Student: The target is PTS sugar transporter subunit IIA from Lactobacillaceae, and the binder is a 72-residue minibinder.

Target: MSNEVLLKDCVLVDLNVSPAEKNAALKEISNQLGNALSVPATQIEEGLLKREEEGTTGFTDGFAIPHTQVPDLKDVRIGVVTFENSIAWESLDGQDIEIAIVLLTPQAEGNQEHLKLLSLLSRKLMNEDFVKEIKENKHNQDALFDLIAEIVNK

Starting binder: MSFYYNPKLSQEVYDEAFELASKYARKLKKKGLSPKEIREKVRKVYYALIILYIDAKDDPDARELVKELFNQ

This is the structural model for those sequences.
Amino acid sequence: MSNEVLLKDCVLVDLNVSPAEKNAALKEISNQLGNALSVPATQIEEGLLKREEEGTTGFTDGFAIPHTQVPDLKDVRIGVVTFENSIAWESLDGQDIEIAIVLLTPQAEGNQEHLKLLSLLSRKLMNEDFVKEIKENKHNQDALFDLIAEIVNK
Amino acid sequence: MSFYYNPKLSQEVYDEAFELASKYARKLKKKGLSPKEIREKVRKVYYALIILYIDAKDDPDARELVKELFNQ
């Protein structure tokens, strides 16, 4: 069944990004997710950067939710990325980013499915216990996959 | 000073996010949450709404969907 929004290969732990800043992080994220999803990395990177120009996707508590529509993507996909060092992201609460939850949607699906999933993710990130559990497991690919797949693969 | 203020965003994004977050604050107060709990939750709701309203742009159906998703 290909209903899975989060694939295990899209959970990337301990990414080393240099310089530790948003554009470098999004470039590396796009390279790795493009490989995992068999989609051109440039489509992901260009979309993510364009969305950041519209307003930061750095949320709260060290989480960012970068997101874009991707022309060659066939299904909604999520990436979960943790960083070796915090990333400067100009986040809404002023904190550098430890974890990025990346939302990639097919260009054909339009705006509404993307907004629903983004709302779901942002609501979970308001839950202090969930945030704590993700951070406690930020080096553990299997644990991160289980925690987030429970929410998004249903 | 203001990472949170982006001059490319319309004032309507900030106004709508603030209005809906204020509605949410009033609901939490009626449920008996402390002022500290309300401030913490409302701030995160406000930030989530900013992200979502940027994506909704000028589409009235998308803006209504954002309101529905956060009035629950």
């Amino acid at each position: 069944m290909s209903n899975e929004v989060l694939l295990k290969d899209c959970v990337l732990v301990d990414l080393n990004v240099s310089p530790a800043e948003k554009n470098a992080a999004l470039k590396e994220i796009s390279n790795q997710l493009g490989n995992a999803l068999s989609v051109p990395a440039t489509q992901i990177e260009e979309g993510l950067l364009k969305r950041e120009e519209e307003g930061t996707t750095g949320f709260t508590d060290g989480f960012a939710i970068p997101h874009t529509q991707v022309p060659d993507l066939k299904d909604v996909r999520i990436g979960v990325v943790t960083f070796e060092n915090s990333i400067a992201w100009e986040s809404l609460d002023g904190q550098d980013i430890e974890i990025a939850i990346v939302l990639l949607t097919p260009q054909a699906e339009g705006n509404q499915e993307h907004l629903k999933l983004l709302s779901l993710l942002s609501r979970k990130l308001m839950n202090e216990d969930f945030v704590k559990e993700i951070k406690e497991n930020k080096h553990n690919q299997d644990a991160l996959f289980d925690l987030i797949a429970e929410i998004v693969n249903k | 000073m203001s990472f949170y203020y982006n001059p490319k965003l319309s004032q309507e994004v900030y106004d709508e996010a603030f209005e809906l977050a204020s509605k949410y604050a009033r609901k939490l107060k009626k449920k008996g949450l402390s002022p500290k709990e309300i401030r913490e939750k409302v701030r995160k709701v406000y930030y989530a709404l900013i992200i979502l309203y940027i994506d909704a742009k000028d589409d009235p159906d998308a803006r209504e969907l954002v309101k529905e998703l956060f009035n629950q």

Tutor: Every structure here is computed, and every outcome is a forecast of how binding would change, not a laboratory measurement.

Student: The first design makes Tyr47Leu + Ala62Asn, in the binder's helices 2 and 3. How does it fare against the starting reference?

Tutor: Predicted affinity stays about level, so the reference is kept. The binder's Tyr47 packs on the target's Phe59, Thr60, Leu92 and Asp93 and hydrogen-bonds to the backbone of Leu92. Leu47 keeps only Phe59 and Leu92. Meanwhile Asn62 gains a hydrogen bond to the target's Gln112 and packs on Leu115, where Ala62 made only slight contact. The polar gain may offset the loss of the tyrosine's contacts, but the pair can't be separated.

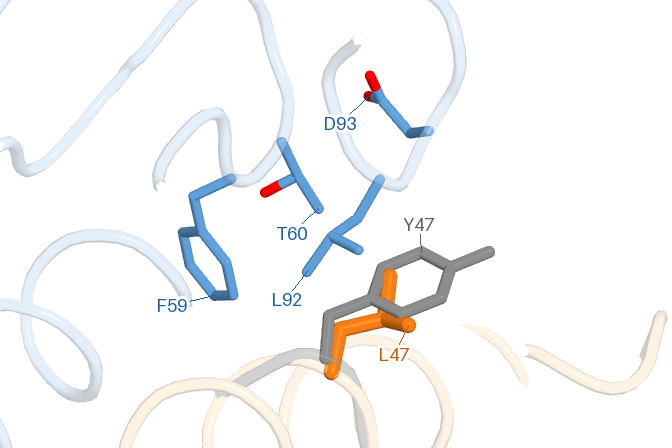
Tyr47Leu, with the old side chain in gray, the new one in orange and the target's Phe59, Thr60, Leu92 and Asp93 in blue. These views use one predicted model apiece and draw its polar contacts as dashes; the description keeps to bonds found in a majority of the models.

Student: Next is Ala48Val + Asp61Leu: one mutation in helix 2, the other in helix 3.

Tutor: It is predicted to bind more weakly, and the reference stays. Val48 actually touches more of the target, adding Ser122 and Met126 to Phe59. Leu61 has no steady target contact. Elsewhere, the binder's Ile51 loses Phe59, Leu52 loses Ser119 and Phe70 loses Arg123. Perhaps the bulkier valine disturbs its neighbors, though Asp61Leu could share the blame.

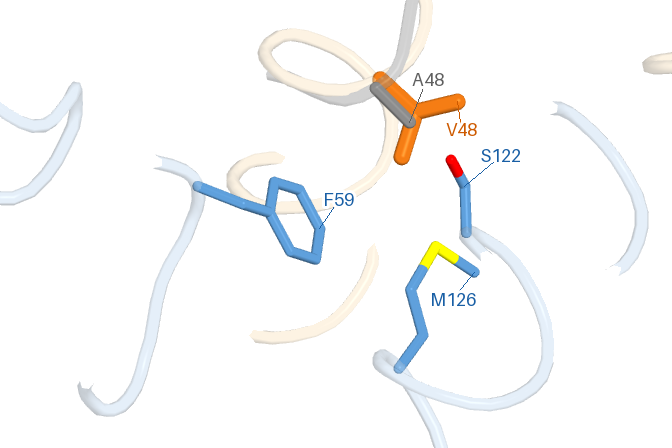
Ala48Val beside the target's Phe59, Ser122 and Met126.

Student: What about Tyr47Leu + Leu49Ala, both in helix 2?

Tutor: The prediction is essentially unchanged, so nothing is carried forward. Leu47 again keeps the target's Phe59 and Leu92 but gives up Thr60, Asp93 and the hydrogen bond. Residue 49 has no steady target contact before or after. Leucine is still greasy enough to cover the nonpolar part of this patch, which may be why the swap is tolerated.

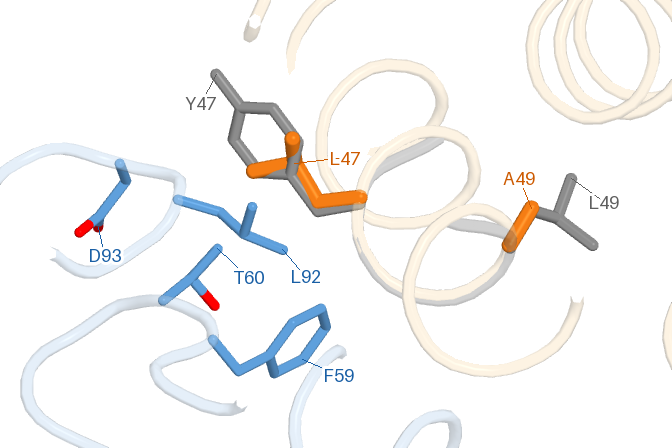
Tyr47Leu, from the design that also carries Leu49Ala, with the target's Phe59, Thr60, Leu92 and Asp93.

Student: Then Ile54Val, near the end of helix 2?

Tutor: It is predicted to be tolerated, with no real gain or loss, and the reference stands. Both side chains pack on the target's Arg51 and Glu54. Valine is slightly smaller but equally nonpolar, which fits the flat result.

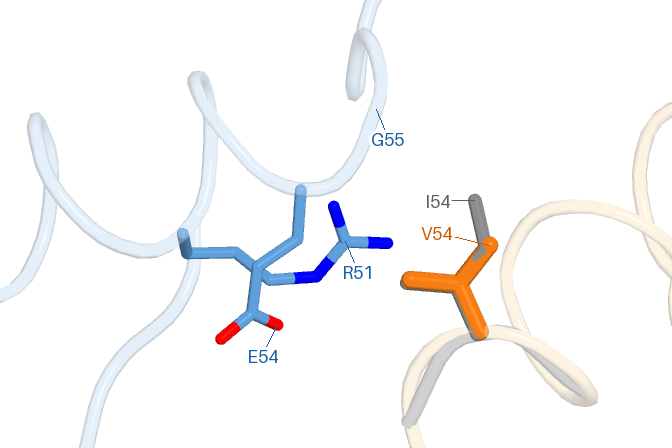
Ile54Val near the target's Arg51, Glu54 and Gly55.

Student: Arg43Lys, also in helix 2?

Tutor: Again, no meaningful change is expected, and the reference stays. Arg43 only grazes the target's Asp93, and Lys43 makes no steady contact. The positive charge is kept, and there was little contact to lose.

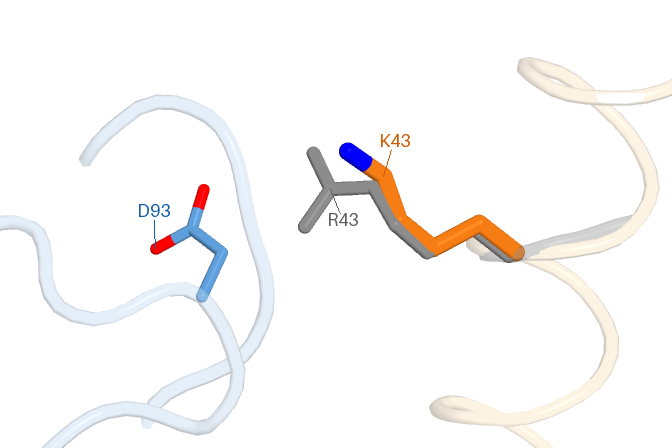
Arg43Lys near the target's Asp93.

Student: Leu69Thr, in helix 3, swaps a greasy side chain for a smaller, more polar one.

Tutor: Predicted affinity holds about steady, so the mutation is not adopted. Leu69 packs on the target's Lys116 and Ser119, and its backbone hydrogen-bonds to Arg123. Thr69 loses Lys116 but keeps the other two. The binder's Val66 also lets go of Leu115, while Asn6 gains a hydrogen bond to the backbone of the target's Glu54. Such gains and losses may roughly cancel.

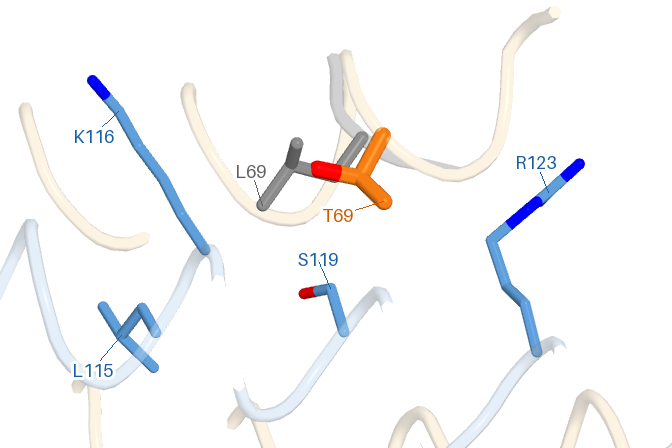
Leu69Thr with the target's Leu115, Lys116, Ser119 and Arg123.

Student: Tyr4Asn + Ala56Gly changes the N-terminal loop and the end of helix 2.

Tutor: This one falls far behind in the prediction, and the reference is retained. Tyr4 packs on the target's Leu92, whereas Asn4 touches nothing steadily. Gly56 loses even the faint contact Ala56 had with Asn111. The whole modelled pose shifts, and the binder's Lys57 loses its salt bridge with the target's Glu54. Asparagine is a poor stand-in for an aromatic ring on a leucine, and glycine tends to loosen helices. Either could contribute, and the design does not say which matters more.

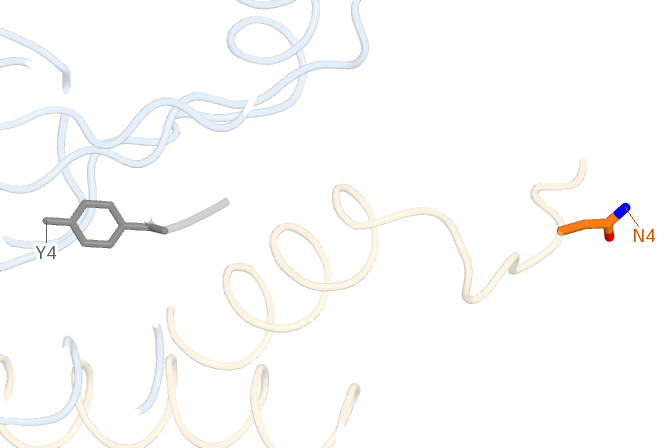
Tyr4Asn, with the old binder laid onto the new pose.

Student: Ile51Ala, in the middle of helix 2, comes alone.

Tutor: It is predicted to be damaging, so the reference stays. Ile51 packs on the target's Thr57, Phe59 and Leu92, and its backbone hydrogen-bonds to Arg51. Ala51 only brushes Arg51 and Leu118. The binder's Tyr47 also loses Phe59 and its hydrogen bond to Leu92. New hydrogen bonds from Asn6 and Lys8 to the backbones of Glu54 and Glu53 do not rescue it. The likely reason is that alanine is too small to fill this nonpolar site.

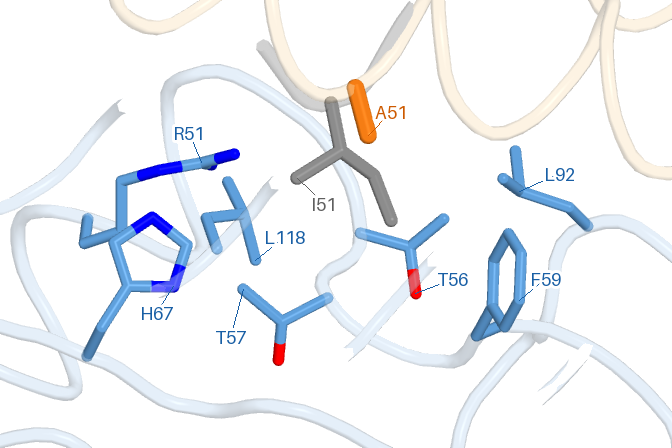
Ile51Ala with the target's Arg51, Thr56, Thr57, Phe59, His67, Leu92 and Leu118.

Student: Now Leu52Val + Ala62Asp, in helices 2 and 3.

Tutor: This design comes out ahead in the prediction and becomes the new reference, carrying both mutations. Leu52 packs on the target's Leu118 and Ser119; Val52 keeps only Leu118. Asp62 gains a hydrogen bond to Asn111 and packs on Leu115, where Ala62 had little contact. The binder's Ile51 also picks up Leu118, while Phe70 loses Met126. The new polar contact is a plausible source of the gain, but the two mutations are not tested apart.

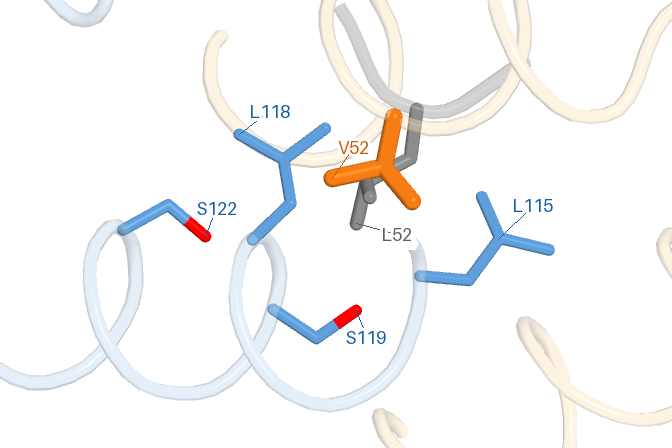
Leu52Val with the target's Leu115, Leu118, Ser119 and Ser122.

Student: On that new reference, Tyr47Phe + Leu65Pro alters helices 2 and 3.

Tutor: It is predicted to bind far more weakly, and the reference holds. Phe47 keeps all four packing partners and loses only the hydrogen bond to the backbone of the target's Leu92. Pro65 keeps Gln112 but loses Leu115 and Lys116. Since Tyr47Leu, which lacks that hydrogen bond too, is tolerated in two earlier pairs, proline is the likelier culprit: it tends to break helices. That remains an inference.

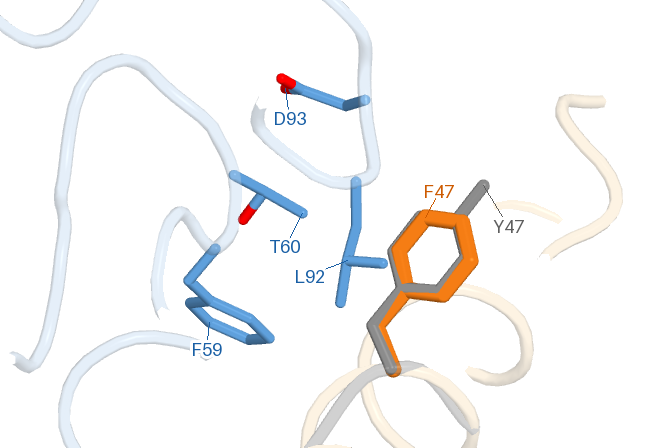
Tyr47Phe with the target's Phe59, Thr60, Leu92 and Asp93.

Student: Lys57Asp + Leu65Val reverses a charge in the loop after helix 2 and trims a side chain in helix 3.

Tutor: Little change is predicted, so neither mutation is kept. Lys57 forms a salt bridge with the target's Glu54; Asp57, now negative itself, makes no steady contact. Val65 retains Gln112 but not Leu115 or Lys116. Losing that many contacts might be expected to cost more, and the small gains elsewhere, such as the binder's Ala56 packing on Leu115, don't clearly explain the result.

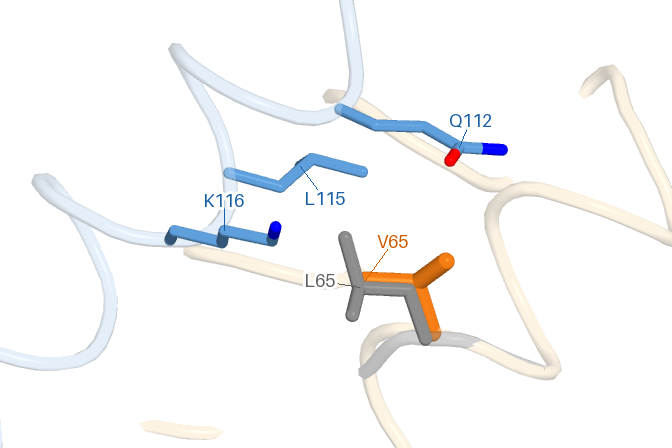
Leu65Val with the target's Gln112, Leu115 and Lys116.

Student: Lys8Arg, in the N-terminal loop?

Tutor: It is predicted to be neutral, and the reference is unchanged. Lys8 makes slight contact with the target's Glu53, while Arg8 packs on Glu54. Both carry a positive charge beside an acidic stretch, so similar behavior is reasonable.

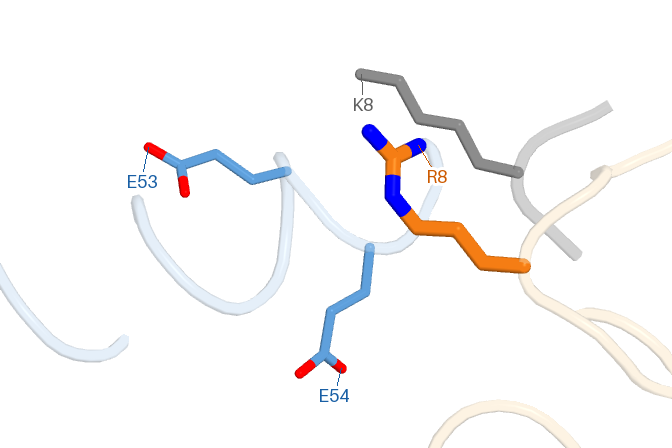
Lys8Arg beside the target's Glu53 and Glu54.

Student: Val45Leu, in helix 2, adds a little nonpolar bulk.

Tutor: The mutation is predicted to be advantageous, and it is carried forward into a new reference. Val45 and Leu45 both pack on the target's Met126, so the list of contacts doesn't explain the gain. Leucine's larger nonpolar side chain may simply cover the methionine better. No other mutation is involved, so the credit belongs to this one.

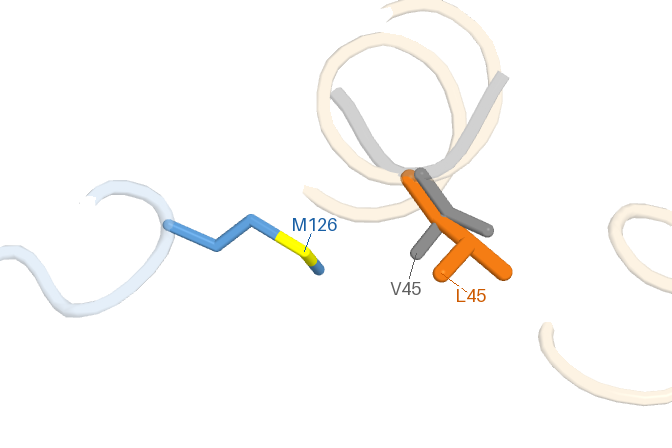
Val45Leu against the target's Met126.

Student: Asn71Ser, near the end of helix 3?

Tutor: Predicted affinity barely moves, and the reference remains. Both residues make only passing contact with the target's Arg123, so there is little here to win or lose.

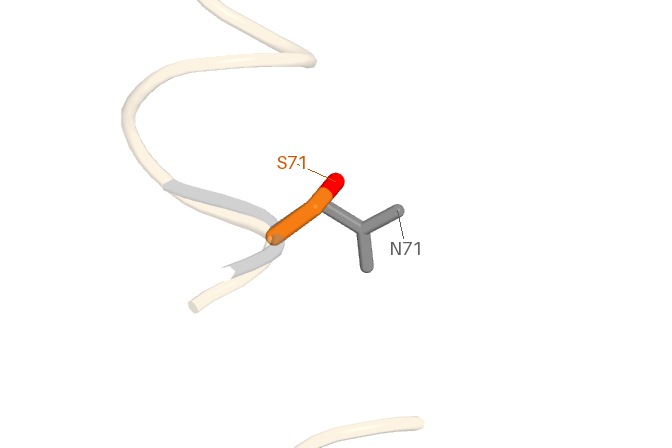
Asn71Ser, near the end of the binder's helix 3.

Student: Leu45Phe returns to position 45 with an aromatic ring.

Tutor: It matches the reference in the prediction without improving on it, so Leu45 stays. Phe45 still packs on the target's Met126. The binder's Ala48 gains Ser122 and Asp55 gains Leu118, with no clear benefit. Both side chains are large and nonpolar, which seems to suit this site.

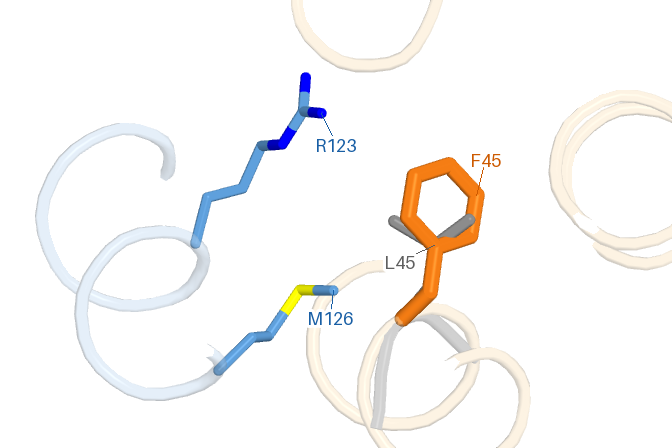
Leu45Phe with the target's Arg123 and Met126.

Student: Lys44His + Leu69Met, in helices 2 and 3?

Tutor: The pair is predicted to be tolerated, but the reference is kept. Lys44 makes a salt bridge with the target's Asp61 and packs on Met126. His44 instead hydrogen-bonds to Thr60 and Asp61 and packs on Phe59 and Thr60. Met69 keeps all of Leu69's contacts and adds Leu120. However, the binder's Asp55 loses His114. One set of polar contacts may be standing in for another.

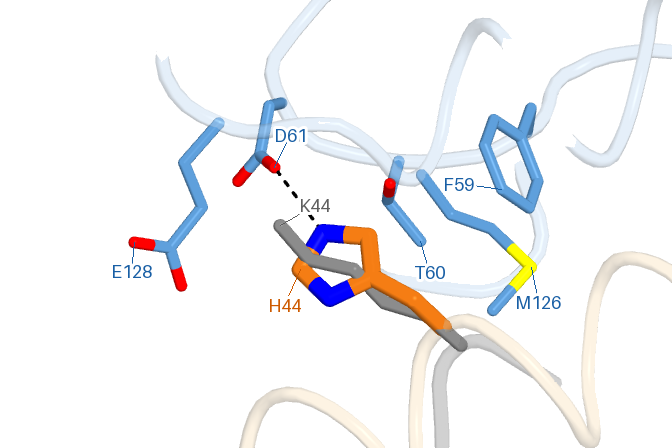
Lys44His with the target's Phe59, Thr60, Asp61, Met126 and Glu128.

Student: And Ala56Lys + Gln72Ser, at the end of helix 2 and at the C-terminus?

Tutor: Predicted affinity falls sharply, and the reference stays. Locally, contacts increase: Lys56 hydrogen-bonds to the target's Asn111 and packs on it and Leu115, and Ser72 hydrogen-bonds to Arg123. Yet the binder's neighboring Asp55 loses its hydrogen bonds to Asn111 and His114. A long, charged lysine may crowd that network, though the pairing leaves some doubt.

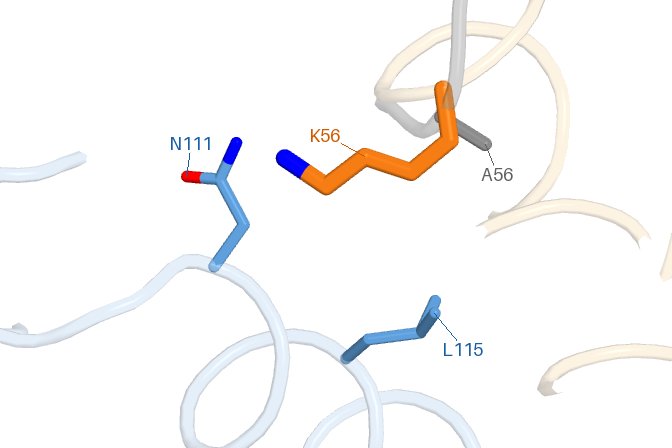
Ala56Lys with the target's Asn111 and Leu115.

Student: So which design finishes on top?

Tutor: The one carrying Leu52Val + Ala62Asp and Val45Leu, which is predicted to bind far more tightly than the starting design.

Final binder: MSFYYNPKLSQEVYDEAFELASKYARKLKKKGLSPKEIREKVRKLYYALIIVYIDAKDDPDDRELVKELFNQ

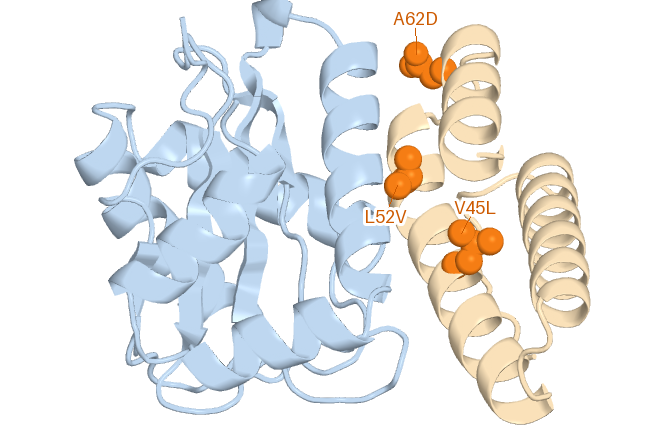
The whole final complex, with the target in pale blue, the binder in pale orange and the side chains that differ from the start as orange spheres.

Student: What does this target want from a binder?

Tutor: The predictions favor a nonpolar helix 2 face. Position 51 has the clearest demand: keep isoleucine's bulk over the target's Thr57, Phe59 and Leu92, and avoid alanine. Position 45 wants a large nonpolar side chain on Met126; leucine beats valine, and phenylalanine does equally well. Position 47 needs nonpolar cover for Phe59 and Leu92, but tyrosine's hydrogen bond looks dispensable, since leucine is tolerated in two pairs.

Student: And the polar positions?

Tutor: Asp55 sits among the target's Arg51, His67, Asn111 and His114, and is best left undisturbed. Next to it, small Ala56 looks preferable, since designs with glycine or lysine there fare badly, though each carries a second mutation. Asp62 can reach Asn111 and belongs to a favorable pair. At 44, lysine or histidine can engage Asp61. The Lys57 salt bridge seems less critical, as its loss is tolerated alongside Leu65Val.

Student: What should be avoided in helix 3 and the N-terminal loop?

Tutor: Proline at 65 is a likely hazard, while valine there is tolerated in its pair. Position 69 is forgiving, accepting threonine alone and methionine in a pair. In the loop, keeping Tyr4 on Leu92 is the cautious choice, because its replacement by asparagine appears only in a badly weakened double mutant. Across the interface, added contacts don't guarantee a better prediction: Ala56Lys + Gln72Ser gains several and still falls far behind.